The target is an SCP2 domain-containing protein from an unclassified Desulfotomaculum.

Target sequence: MKFGSNDWANAFKDAVNNDAAFFKGLADPASFTYNMELAASDNKFHISFVSGKVTWAGEPKFKDEDLTFVIVADSDTWKKIASGQEQATKMLAMGKVKMLKGPVDAAIKNAGAFNSFLAAAGKVPTEY

Starting nanobody, numbered sequentially along the chain: EVQLVESGGGLVQAGGSLRLSCVASGIDVSNAMIAWYRQPPGNERDWVATIYKEFIISADSVKGRFTVSRDNAKNTLYLQMNSLEPEDTATYYCWDIFRDIWGQGTLVTVSS

All structures and outcomes here come from a structural model, and are plausible predictions that no experiment has checked.

## Variant 1: positions 57 and 97

Changing the nanobody's isoleucine 57 to threonine and isoleucine 97 to leucine greatly reduces predicted binding. In the parent, Ile57 of CDR2 rests against the target's Lys90, while Ile97 of CDR3 grazes target Leu92, Ala93 and Gly95. Threonine offers less nonpolar surface and leucine branches differently, but the model cannot place this variant reliably, so the cause is open. The starting design remains the parent.

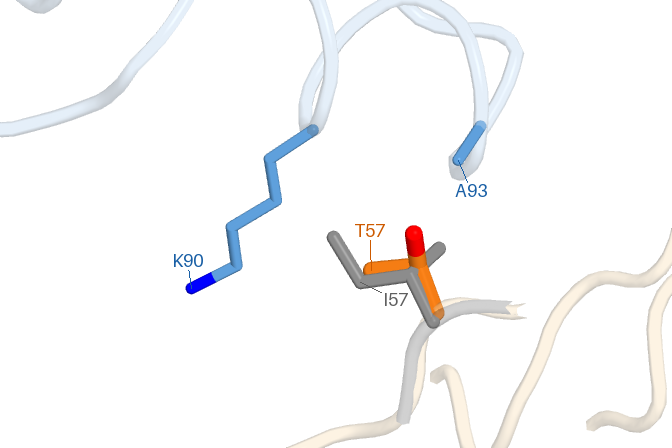
Isoleucine 57 to threonine, overlaid on the parent's pose near Lys90 and Ala93, with the old side chain gray, the new one orange and target residues blue. Here and below, any dashes link polar atoms that lie close in one sampled model; the text counts only contacts that most of the models share.

## Variant 2: positions 54 and 98

With glutamate 54 changed to aspartate and phenylalanine 98 to arginine, the design is far more likely to bind, by the model. Phe98 in CDR3 only leaned on the target's Val104. Arginine keeps that contact and adds hydrogen bonds to the backbone of target Met99 and Gly102, a job suited to its long reach and many donors. Neither residue at 54 touches the target consistently, so arginine is the likelier cause. Both changes carry forward into the new parent.

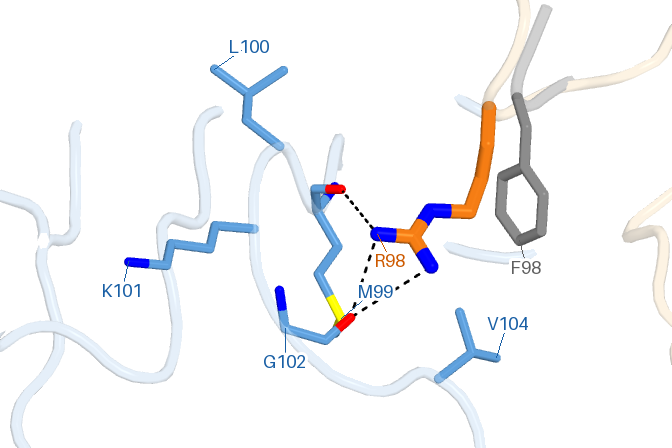
Phenylalanine 98 to arginine, beside target Met99, Gly102 and Val104.

## Variant 3: positions 52 and 95

Tyrosine 52 to asparagine, together with tryptophan 95 to tyrosine, is predicted to destabilize the complex severely. The parent's Tyr52 lies against target Val104, Asp105 and Ile108 and hydrogen-bonds to the aspartate, while its Trp95 covers target Gly95. Both replacements are smaller and may leave gaps, though no dependable pose emerges to show this.

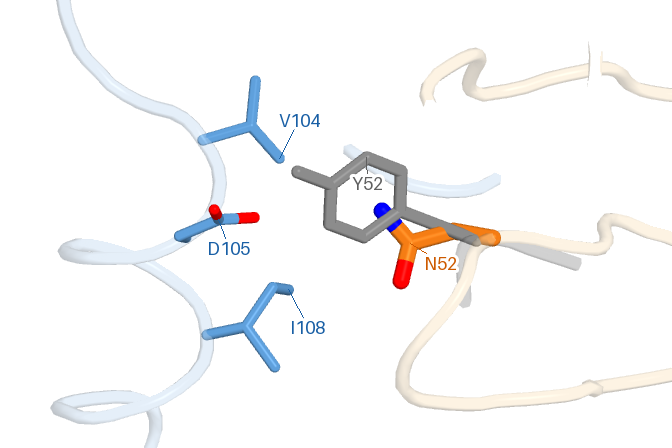
Tyrosine 52 to asparagine, near target Val104, Asp105 and Ile108.

## Variant 4: positions 33 and 53

Changing methionine 33 to tryptophan and lysine 53 to histidine makes the design far inferior by the score. In CDR1, Met33 touched target Leu92 and Ala93; tryptophan meets Leu92, Met99 and Val104. Lys53 formed a salt bridge with target Asp105, which the shorter, mostly neutral histidine only brushes. The binder also loses Tyr52's hydrogen bond and Arg98's contact with Val104, so lost charge and crowding could both contribute.

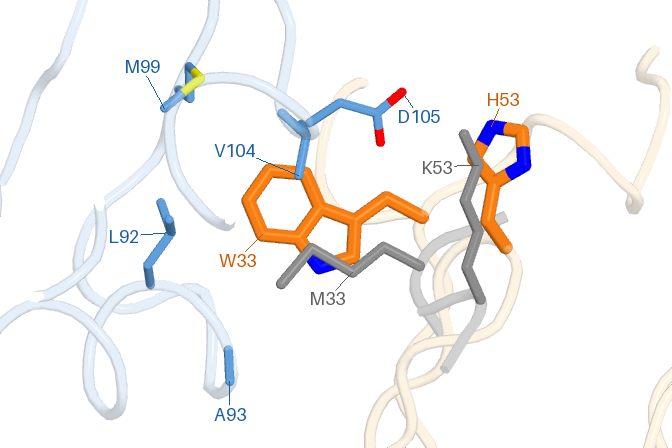
Methionine 33 to tryptophan and lysine 53 to histidine, with target Leu92, Met99, Val104 and Asp105.

## Variant 5: positions 53 and 55

Lysine 53 to arginine and phenylalanine 55 to tyrosine together underperform the parent badly in silico. Arginine keeps the salt bridge to target Asp105 but lacks lysine's close packing there. Tyrosine meets target Ile108 as phenylalanine did, bringing a hydroxyl toward a nonpolar residue. These small contact differences do not explain so large a drop.

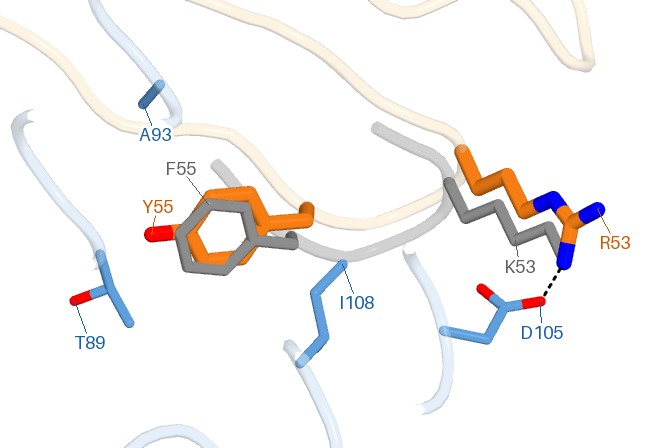
Lysine 53 to arginine and phenylalanine 55 to tyrosine, near target Asp105 and Ile108.

## Variant 6: positions 52 and 55

Predicted binding falls sharply when tyrosine 52 changes to phenylalanine and phenylalanine 55 to isoleucine. Phe52 retains the packing against target Val104, Asp105 and Ile108, but without a hydroxyl it cannot hydrogen-bond to Asp105. Ile55 still reaches Ile108. The missing bond is a plausible cause, although losing the ring at 55 may matter too.

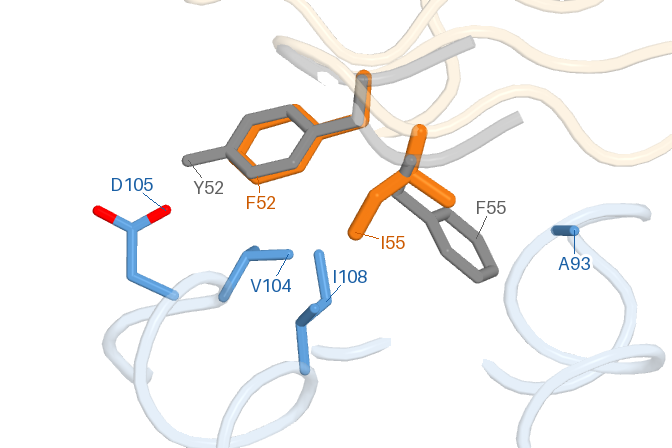
Tyrosine 52 to phenylalanine and phenylalanine 55 to isoleucine, facing target Val104, Asp105 and Ile108.

## Variant 7: positions 52 and 58

Tyrosine 52 to histidine, paired with serine 58 to tyrosine, leaves predicted binding essentially unchanged. Histidine preserves the hydrogen bond to target Asp105 and the contacts with Val104 and Ile108, suggesting that a smaller ring suffices if it carries a donor. Position 58 has no lasting target contact either way. Neither change is kept.

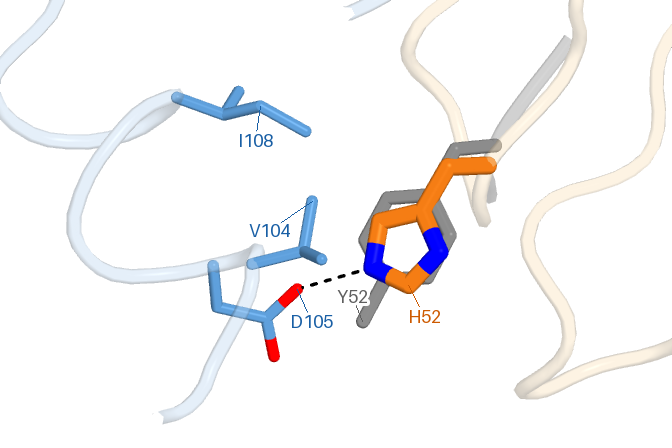
Tyrosine 52 to histidine, with target Val104, Asp105 and Ile108.

## Variant 8: positions 50 and 97

A variant changing threonine 50 to valine and isoleucine 97 to valine is much less likely to bind, by the model. The parent's Thr50 in CDR2 nestles against target Ala93 and hydrogen-bonds to its backbone. Valine has a similar shape but no hydroxyl. At 97 it trims a side chain already in marginal contact. The pose is uncertain, so the hydroxyl is only a suspect.

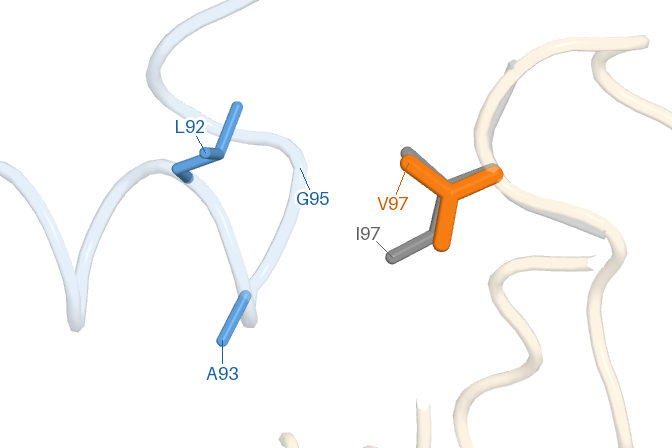
Isoleucine 97 to valine, overlaid on the parent's pose near target Leu92, Ala93 and Gly95.

## Variant 9: positions 97 and 98

Isoleucine 97 to valine with arginine 98 to lysine is about level with the parent by the score. Val97 grazes the same target residues as isoleucine, and its tolerance here points toward position 50 in the previous variant. Lys98 gives up arginine's backbone hydrogen bonds and Val104 contact, just skimming target Gly102. The contacts do not explain why this costs so little; perhaps the positive charge itself helps. The parent stays.

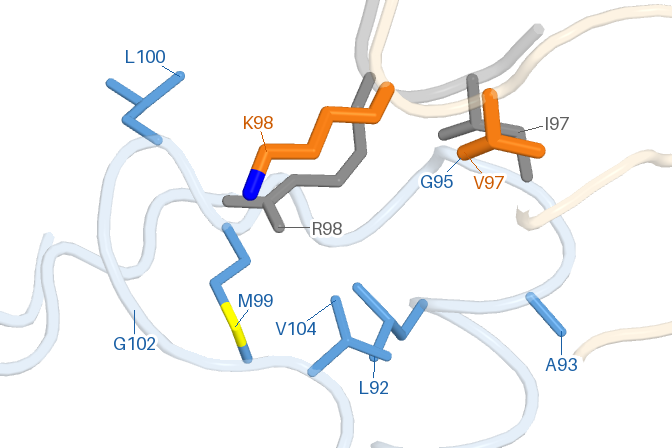
Isoleucine 97 to valine and arginine 98 to lysine, among target Leu92, Ala93, Gly95, Gly102 and Val104.

## Variant 10: positions 52 and 57

Changing tyrosine 52 to histidine and isoleucine 57 to methionine improves predicted binding. His52 retains the Asp105 hydrogen bond and Ile108 contact, though it no longer lies against target Val104. The longer, flexible Met57 spans target Lys90 and Ala93, where isoleucine met only Lys90. The binder's Trp47 and Phe55 also gain Ala93, while Met33 trades it for Val104 and Arg98 lets go of Val104. Since histidine brought no gain in variant 7, methionine is the likelier contributor. This pair becomes part of the parent.

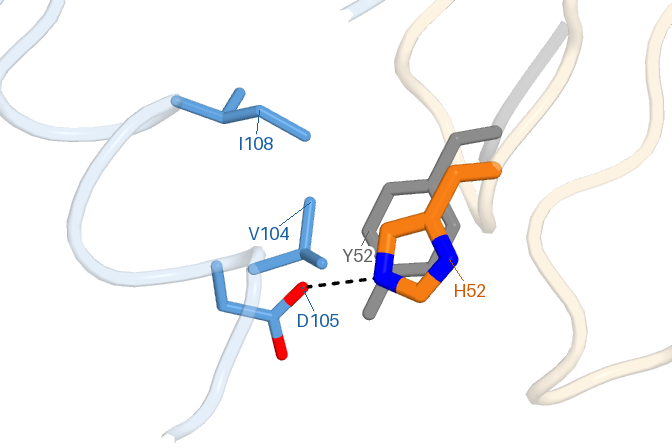
Tyrosine 52 to histidine, beside target Val104, Asp105 and Ile108.

## Variant 11: positions 55 and 98

Phenylalanine 55 to leucine plus arginine 98 to phenylalanine is far inferior by the score. Leu55 keeps target Ile108 but loses Ala93. Phe98 touches target Val104 but has neither arginine's charge nor its hydrogen bonds to Met99 and Gly102. The result fits variant 2 in reverse, though the change at 55 may share the cost.

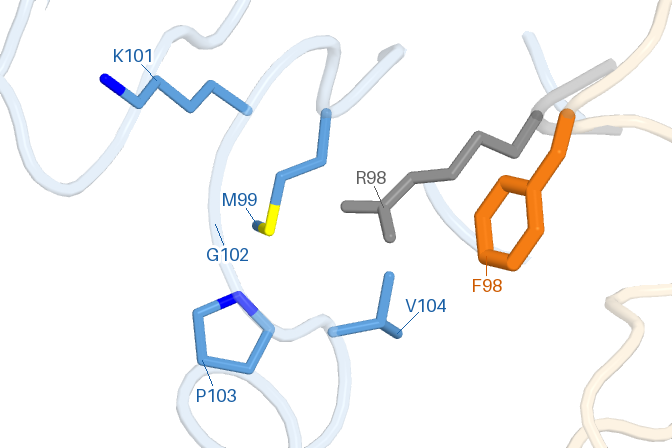
Arginine 98 to phenylalanine, near target Met99, Gly102 and Val104.

## Variant 12: positions 50 and 98

Changing threonine 50 to valine and arginine 98 to leucine is predicted to destabilize the complex greatly. The model finds no convincing arrangement. Neither nonpolar side chain can supply the parent's hydrogen bonds to the target backbone, at Ala93 for position 50 and at Met99 and Gly102 for position 98, which may account for the loss.

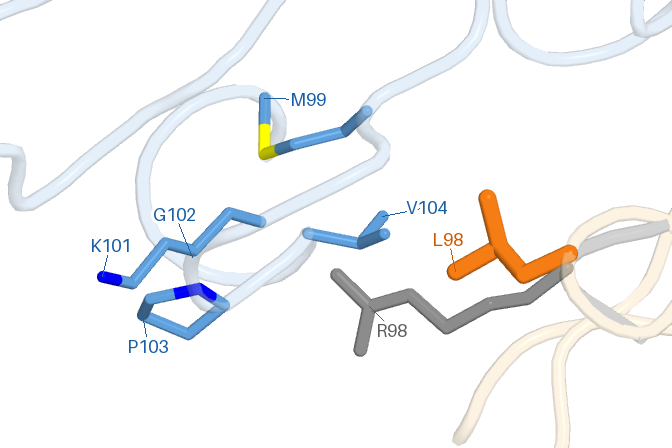
Arginine 98 to leucine, overlaid on the parent's pose near target Met99, Gly102 and Val104.

## Variant 13: positions 35 and 57

With alanine 35 changed to valine and methionine 57 to tryptophan, the design underperforms by a wide margin in silico. Ala35 in CDR1 sat at the edge of target Ala93, and Met57 lay across Lys90 and Ala93. Extra bulk from either side might keep this helix from seating, but the placement is too uncertain to tell.

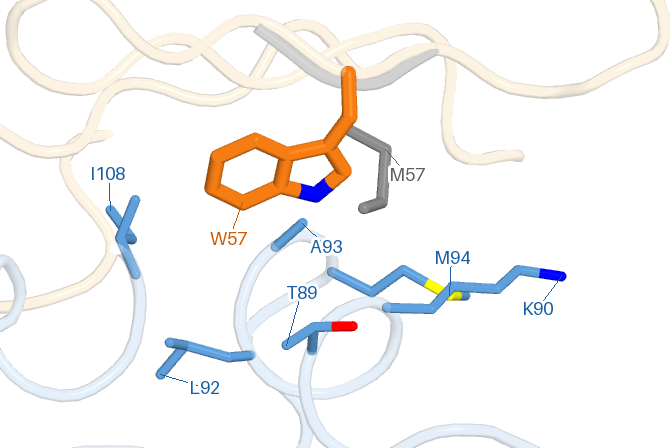
Methionine 57 to tryptophan, overlaid on the parent's pose by target Lys90, Ala93 and Met94.

## Variant 14: positions 33 and 53

Predicted binding is much reduced by methionine 33 to isoleucine and lysine 53 to histidine. Met33 bridged target Leu92 and Val104, which the shorter, branched isoleucine hardly reaches. His53 touches and hydrogen-bonds to target Asp105 but forms no salt bridge, and the binder's His52 loses Ile108. Looser packing and lost charge are both reasonable explanations.

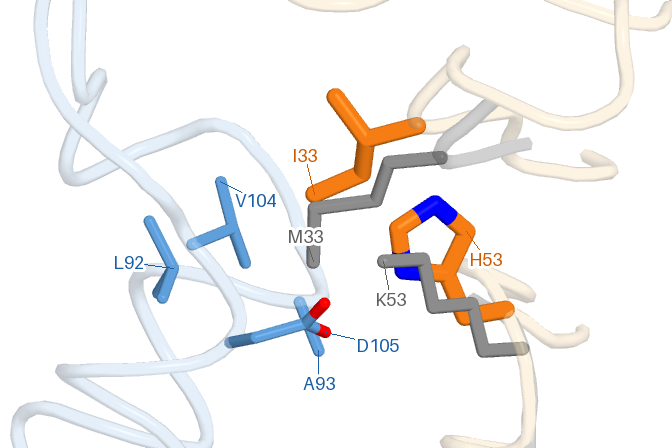
Methionine 33 to isoleucine and lysine 53 to histidine, with target Leu92, Val104 and Asp105.

## Variant 15: positions 33 and 55

Methionine 33 to threonine and phenylalanine 55 to alanine make the design far less likely to bind, by the model. Thr33 loses target Leu92 and only skims Val104. Ala55 keeps Ile108 but falls short of Ala93. Shrinking both probably leaves this nonpolar patch poorly covered.

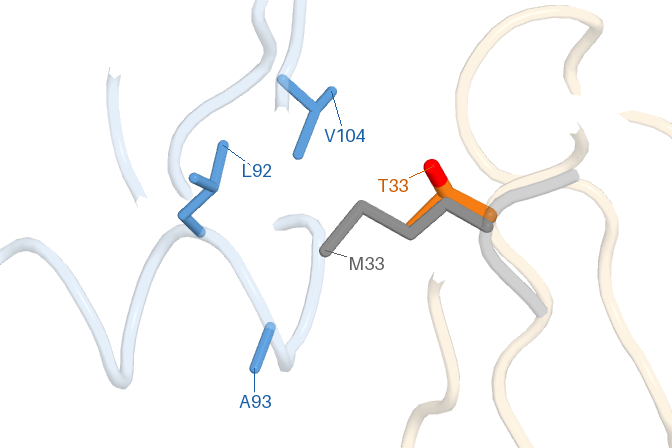
Methionine 33 to threonine, near target Leu92, Ala93 and Val104.

## Variant 16: positions 35 and 50

Alanine 35 to leucine, combined with threonine 50 to arginine, is much inferior to the parent by the score. Both small residues faced target Ala93, with Thr50 bonded to its backbone. Arginine can donate hydrogen bonds too, but it and leucine may be too large here. Without a trustworthy pose, crowding remains an inference.

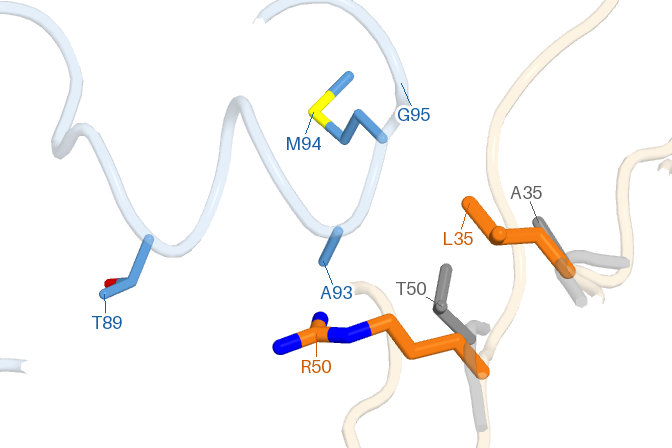
Alanine 35 to leucine and threonine 50 to arginine, overlaid on the parent's pose near target Ala93 and Met94.

## Variant 17: positions 52 and 98

Changing histidine 52 to asparagine and arginine 98 to lysine sharply reduces predicted binding. Asn52 loses the Asp105 hydrogen bond and Ile108 contact, merely grazing target Val104. Lys98 exchanges arginine's backbone bonds for a faint touch on target Leu100. The binder's Asp54 also comes against target Asp105, pairing like charges. Lysine was tolerated in variant 9, so asparagine is the stronger suspect.

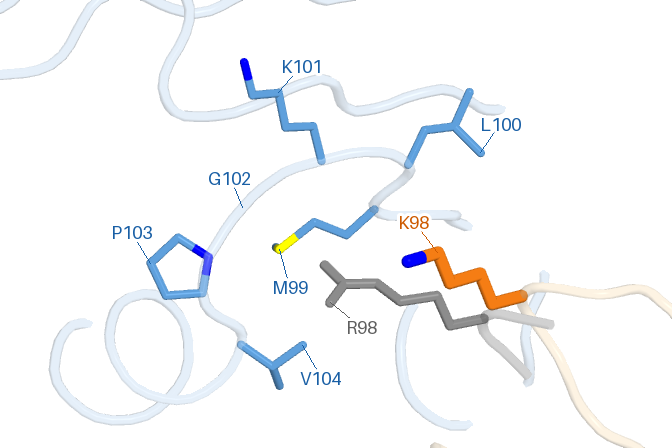
Arginine 98 to lysine, beside target Met99, Leu100 and Gly102.

## What this target wants

The best design is variant 10, which far outperforms the start in silico and has a confidently modelled interface. It carries four changes: tyrosine 52 to histidine, glutamate 54 to aspartate, isoleucine 57 to methionine and phenylalanine 98 to arginine.

Final sequence: EVQLVESGGGLVQAGGSLRLSCVASGIDVSNAMIAWYRQPPGNERDWVATIHKDFIMSADSVKGRFTVSRDNAKNTLYLQMNSLEPEDTATYYCWDIRRDIWGQGTLVTVSS

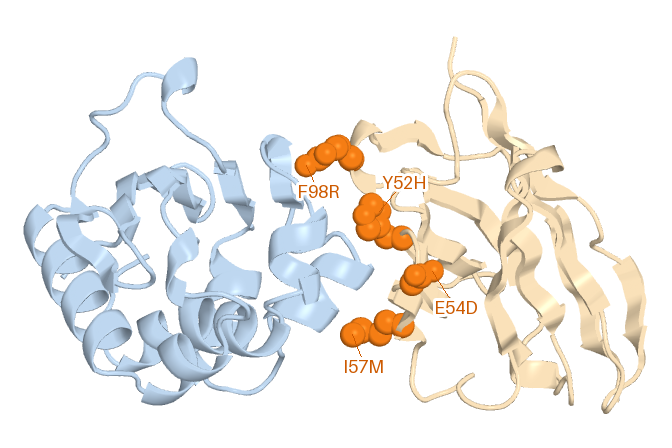
The final complex, with the target pale blue, the binder pale orange and side chains that differ from the start as orange spheres.

The predictions favor a close fit around the target helix bearing Lys90, Ala93 and Met94. On the binder, that means small Ala35, Thr50 with its backbone hydrogen bond, and flexible Met57. Framework Trp47 packing and Tyr37's bond to the Met94 backbone support this fit, though neither was varied. Met33 covers target Leu92 and Val104, Phe55 covers Ala93 and Ile108, and Trp95 and Ile97 meet Gly95.

At target Asp105, the model prefers a hydrogen-bonding ring at binder position 52, histidine or tyrosine, alongside Lys53. Position 98 does best with a positive side chain, with arginine able to reach the backbone of target Met99 and Gly102.

Because changes came in pairs, the cautions are tentative. The predictions argue against added bulk at binder positions 35 and 50, tryptophan at 57, nonpolar residues at 50 or 98, replacing Met33, Lys53 or Phe55, and leaving target Asp105 without its partners.